Mutating a minibinder against a Sphingomonas receiver domain

The target is a response regulator receiver domain-containing protein from Sphingomonas.

Target sequence: MADTAAFILLVEDDPDISAITTIALHLDPGFTVTSMRTATDALQHLRLCPRPDLILVDNNLPDMEGVSLVNAIAALLEEPPPIAFITAAHRAADRQRFEAAGAAGVIAKPFDPIGLAAEVRALLSRAGAVHADRSTR

Starting binder: NKSEELRELQDRFDELKNRFNKLRGRVKSKEYKYMFLRIAKRLKRQFEELGGPSDEFDELIREVKIFIKQ

Predicted structure:
């Protein structure tokens, strides 16, 4: 039986990294992954399409820094989905900067392709628990 | 249903195989190459769990192992 269905938006400009990341996420049969290569395309997708359950963002995008994209999404959506970084930038200062921007998590590159889906599932579970508490207000 | 799940796994296998073939002869880190091997082995297990034939997966795994050693 497949795990709970979840829609993941991946923002990654390198098509090889995007493809392998997508394949790694699809090891969880409940995940559906849509990928965008630029922040501009991701924002357009968010305006036109149903809200994903989680957004994975590379900080190094061709048209803006991933932190800037997180801020743009927060300005665009009243209730943005959880956003996590998947990035080579994983020093303590980088992690603090991502967390200050409101990131739900940071996944270091190179990632473990077998464990990636479980990490994302854990992020979704934490966000779901927080959202459920707020929805009872 | 099992038929859709097998098709999805076949699609992921086909994408992995296509990417591996495009990457042959290009310089990539061993870590990146090992990702293909680990994913291929995992897809094989998932495919077998659903009753699918694994011959294609075994062939790709063999090819990836050879390429990693180069």
């Amino acid at each position: 039986m497949a795990d709970t269905a979840a829609f993941i938006l991946l923002v990654e400009d390198d098509p090889d990294i995007s493809a392998i990341t997508t394949i790694a996420l699809h090891l969880d049969p409940g995940f559906t992954v849509t990928s965008m290569r630029t922040a501009t395309d991701a924002l357009q997708h968010l305006r036109l399409c149903p809200r994903p359950d989680l957004i994975l963002v590379d900080n190094n995008l061709p048209d803006m820094e991933g932190v800037s994209l997180v801020n743009a999404i927060a300005a665009l959506l009243e209730e943005p989905p959880p956003i996590a970084f998947i990035t080579a930038a994983h020093r303590a200062a980088d992690r603090q900067r991502f967390e200050a921007a409101g990131a739900a998590g940071v996944i270091a590159k190179p990632f473990d392709p077998i464990g990636l889906a479980a990490e994302v599932r854990a992020l979704l579970s934490r966000a779901g628990a927080v959202h459920a508490d707020r929805s009872t207000r | 249903n099992k038929s859709e799940e097998l098709r999805e796994l076949q699609d992921r296998f086909d994408e992995l195989k296509n990417r591996f073939n495009k990457l042959r002869g290009r310089v990539k880190s061993k870590e990146y190459k090992y990702m293909f091997l680990r994913i291929a082995k995992r897809l094989k297990r998932q495919f077998e769990e659903l009753g699918g034939p694994s011959d294609e997966f075994d062939e790709l795994i063999r090819e990836v192992k050879i390429f990693i050693k180069q």

All structures and effects on binding here come from prediction, so they are plausible estimates rather than measurements.

The binder mutation E31→I gives a predicted gain over the starting design. This helix 2 position rests against target P110 both before and after. A branched hydrocarbon probably suits the nonpolar proline ring better than a charged glutamate does. The mutant becomes the incumbent.

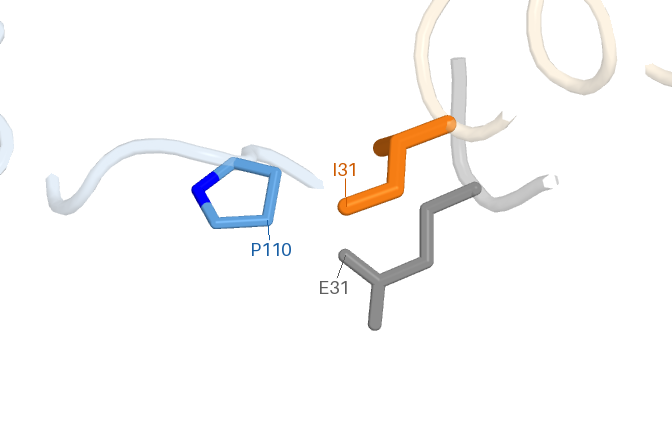
E31→I beside target P110, with the old side chain in gray, the new one in orange and target residues in blue. Here and below, any dashes link polar atoms that lie close in one sampled model; a bond that most other predictions lack is treated as absent in the text.

M35→Q is predicted to bind far worse. The methionine, on helix 2, lies against target I20, P110, F111 and P113, and the mutant has no reliable placement on the target. Putting a polar amide in this greasy patch appears costly, at least with the present neighbors. The incumbent stays.

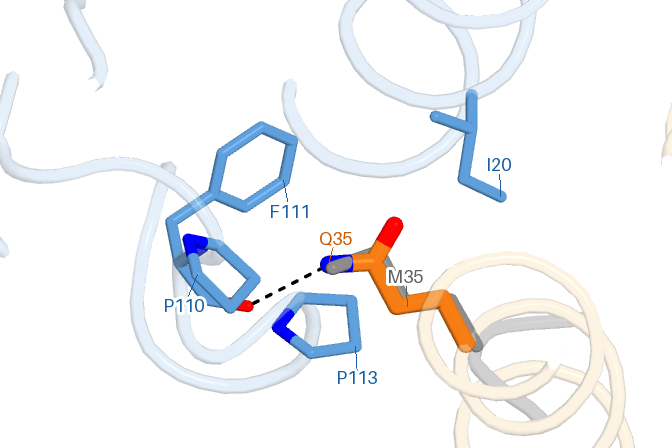
M35→Q with target I20, P110, F111 and P113.

L23→Q/R26→M/L43→A underperforms in silico and is dropped. In the incumbent, L23 on helix 1 touches target D16, R26 in the following loop forms a salt bridge with that aspartate, and L43 on helix 2 meets target L27. The mutant gives up both a positive charge and nonpolar bulk, but its binding mode is too uncertain to say which matters.

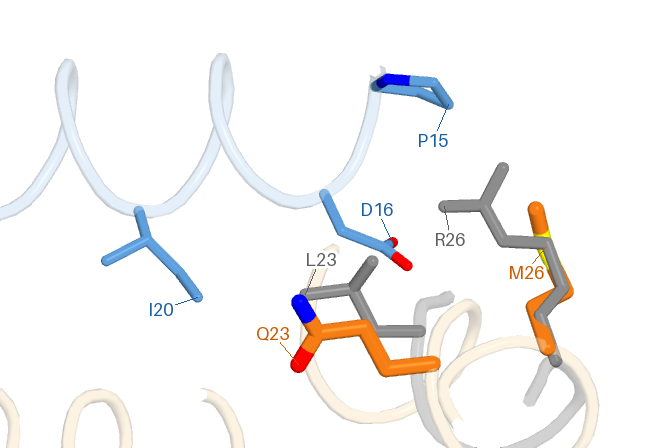
R26→M and L23→Q with target P15, D16 and I20.

R38→A/R42→Q, both on helix 2, is a predicted loss. R38 pairs with target D112 and leans on target P113 and I114, while R42 also reaches I114. Alanine cannot form the salt bridge, and glutamine has less reach than arginine. No dependable complex emerges to separate these effects, and both arginines stay.

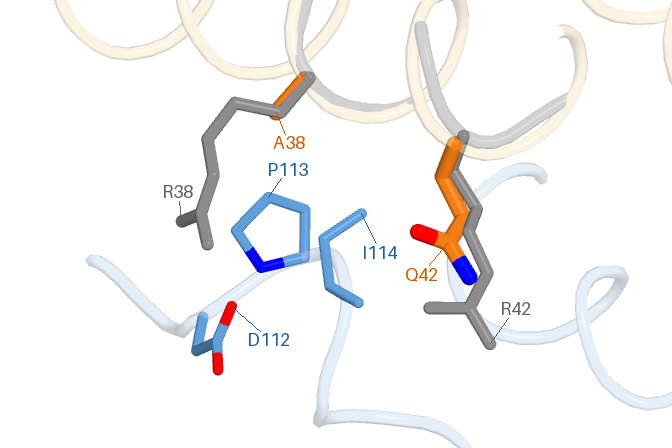
R38→A and R42→Q with target D112, P113 and I114.

R12→Y/K28→Y is predicted to weaken binding. On helix 1, the tyrosine at 12 still touches target H26 but lacks the arginine's hydrogen bond to its backbone. Loop position 28 makes no consistent contact either way. Elsewhere, binder E15 loses its hydrogen bond to H26, Y32 leaves target I20, and R19 shifts from target I23 to a salt bridge with target D16. That bridge and a new contact between binder R42 and target L27 apparently do not compensate, and the incumbent stands.

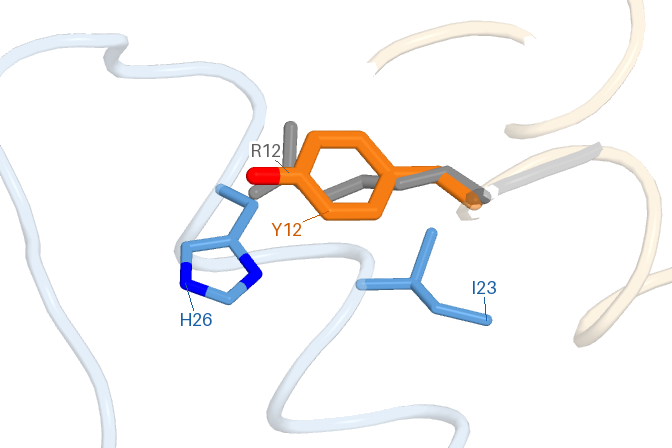
R12→Y with target I23 and H26, the old binder laid onto the new pose.

R19→I is predicted to bind better. Both side chains extend from helix 1 to target A19 and I23. These partners are nonpolar, so isoleucine plausibly provides the same cover without holding a charge against them. This mutant is the new incumbent.

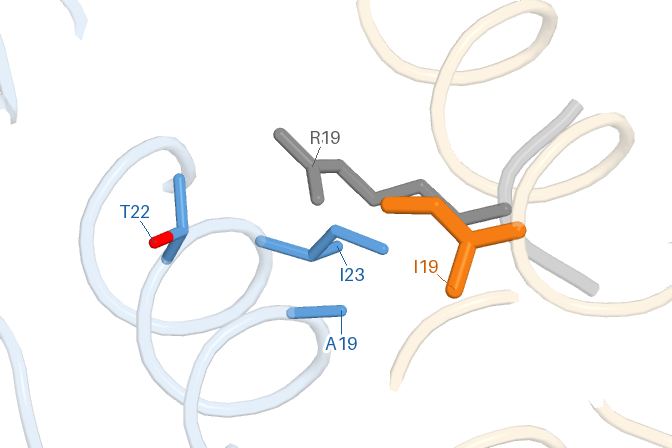
R19→I with target A19, T22 and I23.

E5→Q/R12→F produces a large predicted loss and is set aside. On helix 1, E5 touches the target's terminal M1 and R12 lies on target H26. Phenylalanine has no side-chain hydrogen bond to offer there, and this is another losing mutant with a ring at 12. However, the mutant cannot be placed with confidence, and E5→Q may share the blame.

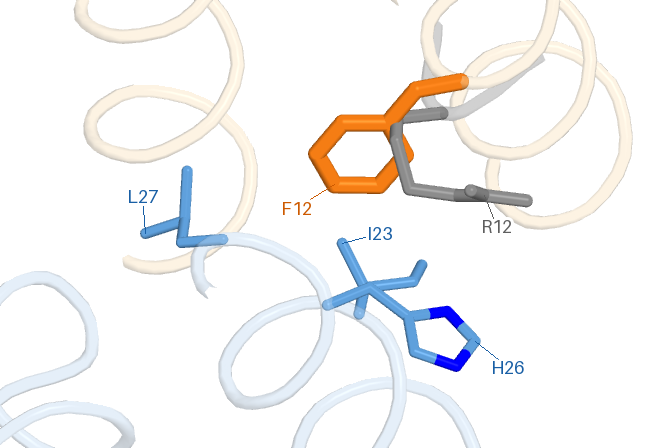
R12→F with target I23, H26 and L27.

L23→N is predicted to bind worse. The leucine, late in helix 1, sits against target D16, whereas asparagine only grazes it. The loss may reflect that reduced contact or asparagine's weaker preference for helices. Leucine stays.

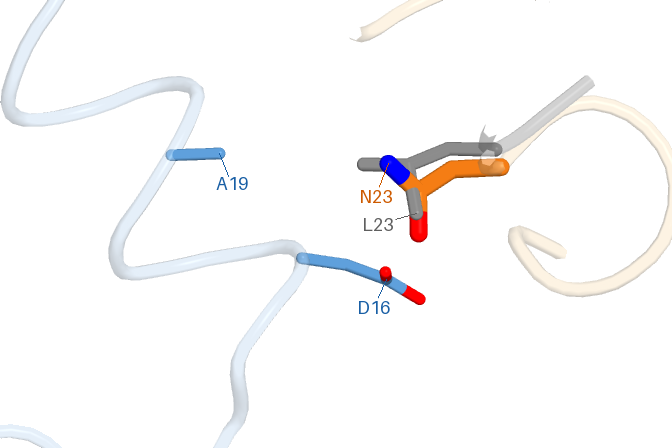
L23→N with target D16 and A19.

E8→D/E15→P/L43→Y underperforms badly in silico and yields no credible complex. In the incumbent, E8 just brushes target M1 and P29, E15 lies on target I23 and hydrogen bonds to target H26, and L43 meets target L27. Proline would remove that hydrogen bond and could distort helix 1, making it a likely culprit, though its effect is not isolated. None of these mutations is kept.

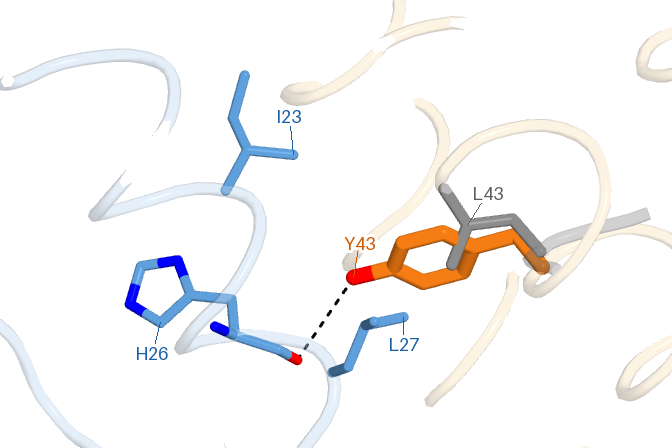
L43→Y with target I23, H26 and L27.

With E15→H/R38→E, the result is a large predicted loss. The mutant replaces the glutamate that bonds to target H26 and puts a negative charge where R38 paired with target D112. Repulsion from the aspartate is a reasonable guess, but there is no trustworthy structure to check it against. The incumbent is unchanged.

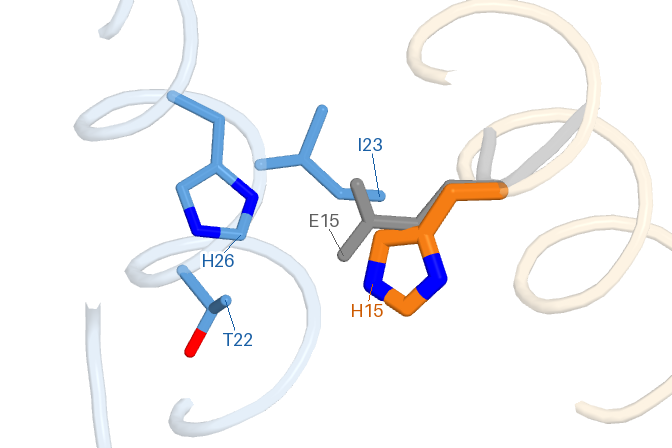
E15→H with target T22, I23 and H26, the mutant laid onto the earlier design's pose.

R42→P is predicted to weaken binding severely and is discarded. The arginine rests on target I114, and the mutant finds no convincing binding mode. Proline lacks the backbone NH that a helix needs, so the damage may be to helix 2 itself, which says little about the need for arginine.

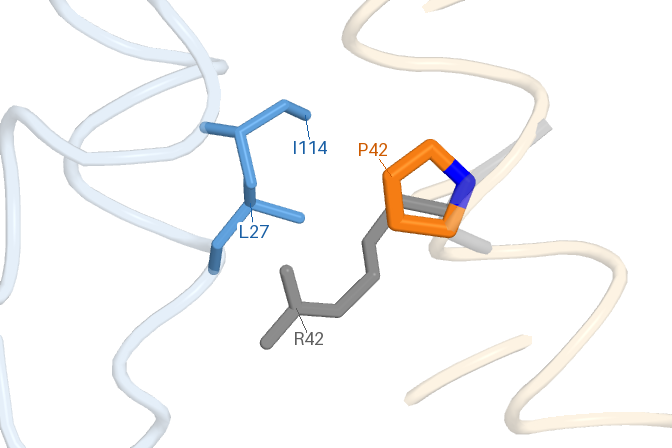
R42→P with target L27 and I114, the mutant laid onto the earlier design's pose.

Y32→M/R42→Y outperforms the incumbent in silico. On helix 2, methionine keeps the tyrosine's contacts with target I17 and I20 and adds target D16. The new tyrosine at 42 spans target L27 and I114, where arginine reached only I114. Broader nonpolar coverage may outweigh binder I39 losing touch with target A24, although neither mutation can be credited alone. Both carry forward.

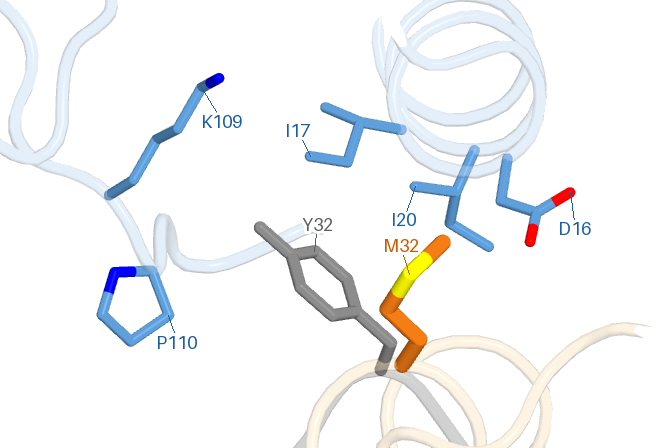
Y32→M with target D16, I17, I20, K109 and P110.

S3→E/R12→Q/M35→Q is predicted to strengthen binding. Position 3, at the start of helix 1, has no lasting target contact in either form. Q12 trades the arginine's packing on target H26 for packing on target L27, and hydrogen bonds to the backbone of both. Q35 keeps target I20 and P113, gives up packing on P110 and F111, and bonds to the F111 backbone.

M35→Q alone was a large predicted loss in an earlier background. The changed neighbors may now let its amide find a partner, or the accompanying mutations may cover its cost. All three enter the incumbent.

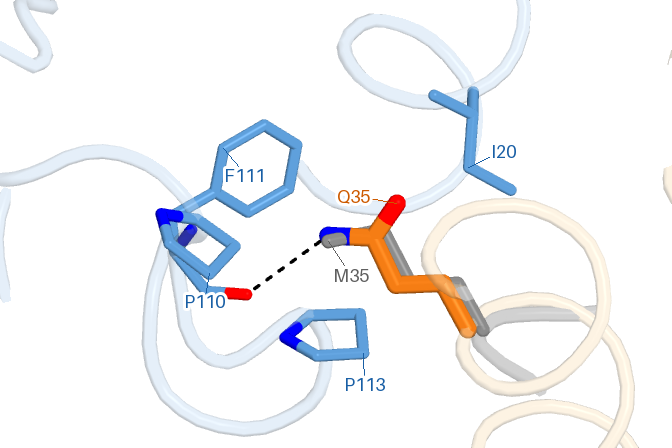
M35→Q with target I20, P110, F111 and P113.

Q12→H/E15→H/M32→R is predicted to bind much worse, and its position on the target is uncertain. It replaces both helix 1 residues that hydrogen bond to the target around H26 and L27. It also brings a charge to the site where M32 covers target D16, I17 and I20. Arginine could in principle pair with the aspartate, but probably suits the isoleucines poorly. The causes cannot be separated, and the incumbent holds.

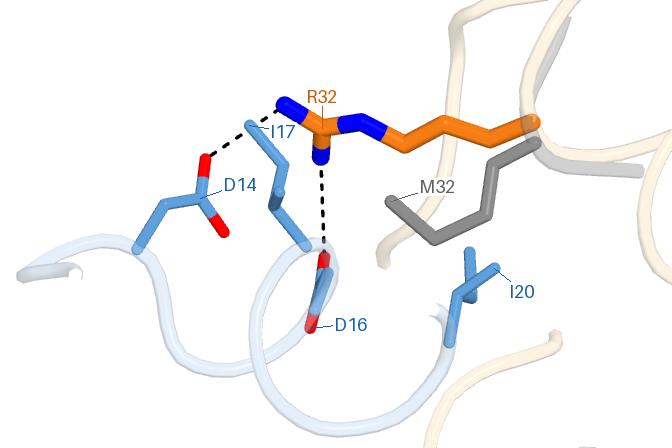
M32→R with target D14, D16, I17 and I20.

I66→A leaves predicted binding about the same. The position is on helix 3, and neither residue makes a persistent contact with the target, which fits the neutral result. Isoleucine is retained.

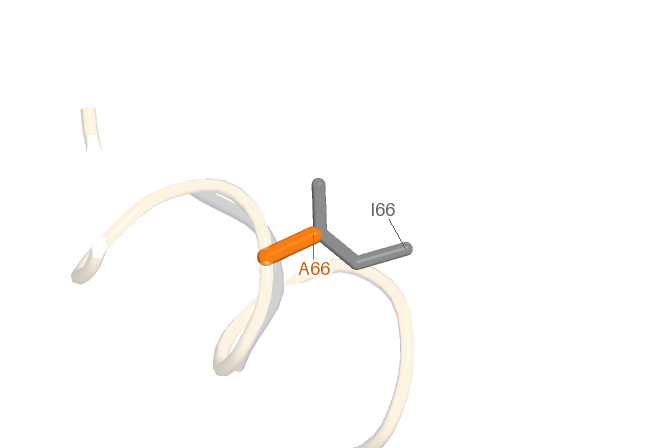
I66→A, with no target residue close enough to be drawn.

M32→I brings a predicted gain. Isoleucine meets the same target residues as methionine, D16, I17 and I20, while binder L23 loses its contact with D16. The contacts do not explain the gain, though a less flexible side chain may fit the target's isoleucines more snugly. The mutant takes over as incumbent.

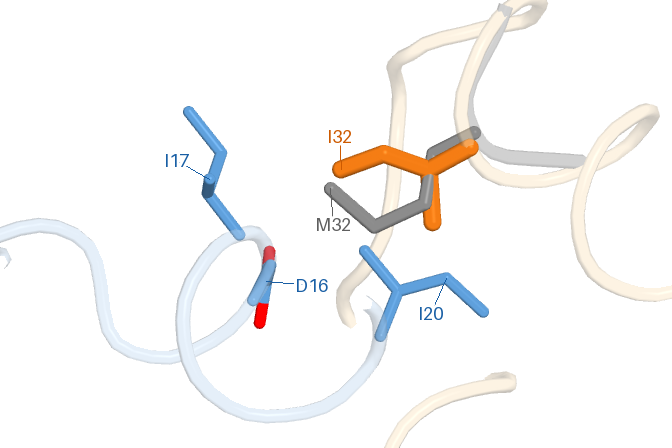
M32→I with target D16, I17 and I20.

E15→K/I32→M/I39→R is a large predicted loss. The binder settles in a different orientation. Position 15 leaves target I23 and H26, hydrogen bond included, for L27 and I114. Position 32 keeps target I20 but swaps D16 and I17 for P110 and F111. On helix 2, I39 had covered target I20, I23 and P113, whereas R39 pairs with target D112 and touches I114. The new salt bridge seems a poor trade for the original nonpolar fit, and the mutant is dropped.

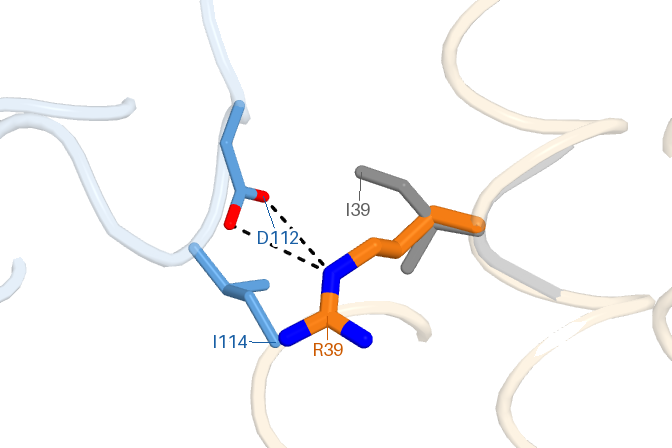
I39→R with target D112 and I114, the old binder laid onto the new pose.

I19→E underperforms in silico. Glutamate still touches target I23, and binder L23 and I39 regain target D16 and A24, respectively. As with the earlier arginine, a charge probably suits this nonpolar spot less well than isoleucine does. The incumbent remains.

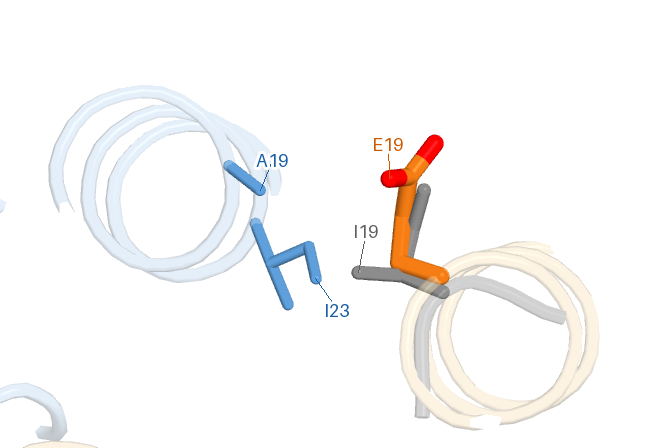
I19→E with target A19 and I23.

The best design overall is the incumbent left by M32→I. It carries S3→E/R12→Q/R19→I/E31→I/Y32→I/M35→Q/R42→Y, has a confidently modelled interface and is predicted to bind far better than the start.

Final binder: NKEEELRELQDQFDELKNIFNKLRGRVKSKIIKYQFLRIAKYLKRQFEELGGPSDEFDELIREVKIFIKQ

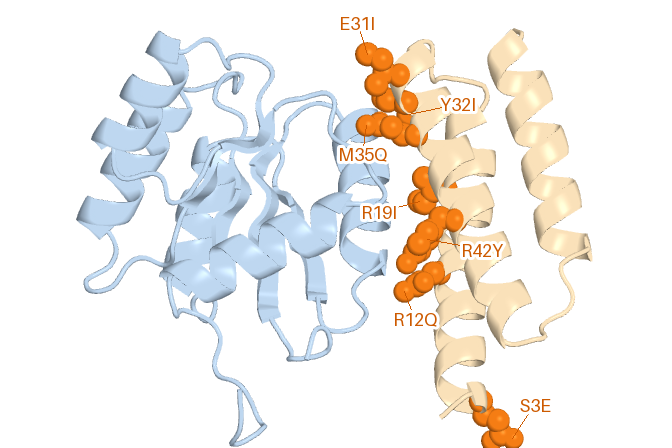
The final complex, with the target in pale blue, the binder in pale orange and side chains that differ from the start as orange spheres.

The predictions favor a binder that covers the target's nonpolar surface with helices 1 and 2. The clearest evidence is for isoleucine at binder positions 19, 31 and 32, facing target I23, P110 and I17/I20, respectively. Binder L16, F36 and I39 fill in around target I20, I23 and P113, and Y42 spans target L27 and I114, though none of these four was isolated as a benefit.

Around that surface, the favored design has polar side chains with specific partners. Binder R26 and R38 pair with target D16 and D112, E15 bonds to target H26, and Q12 and Q35 reach the target backbone at H26/L27 and F111. Support for these comes from contacts and combined mutations, and the value of Q35 appears to depend on the rest of the design.

The predictions argue against charge at binder position 19, asparagine at 23 and proline within the contacting helices. Less directly, they discourage rings at 12, arginine at 32 or 39, and replacing E15, R26 or R38.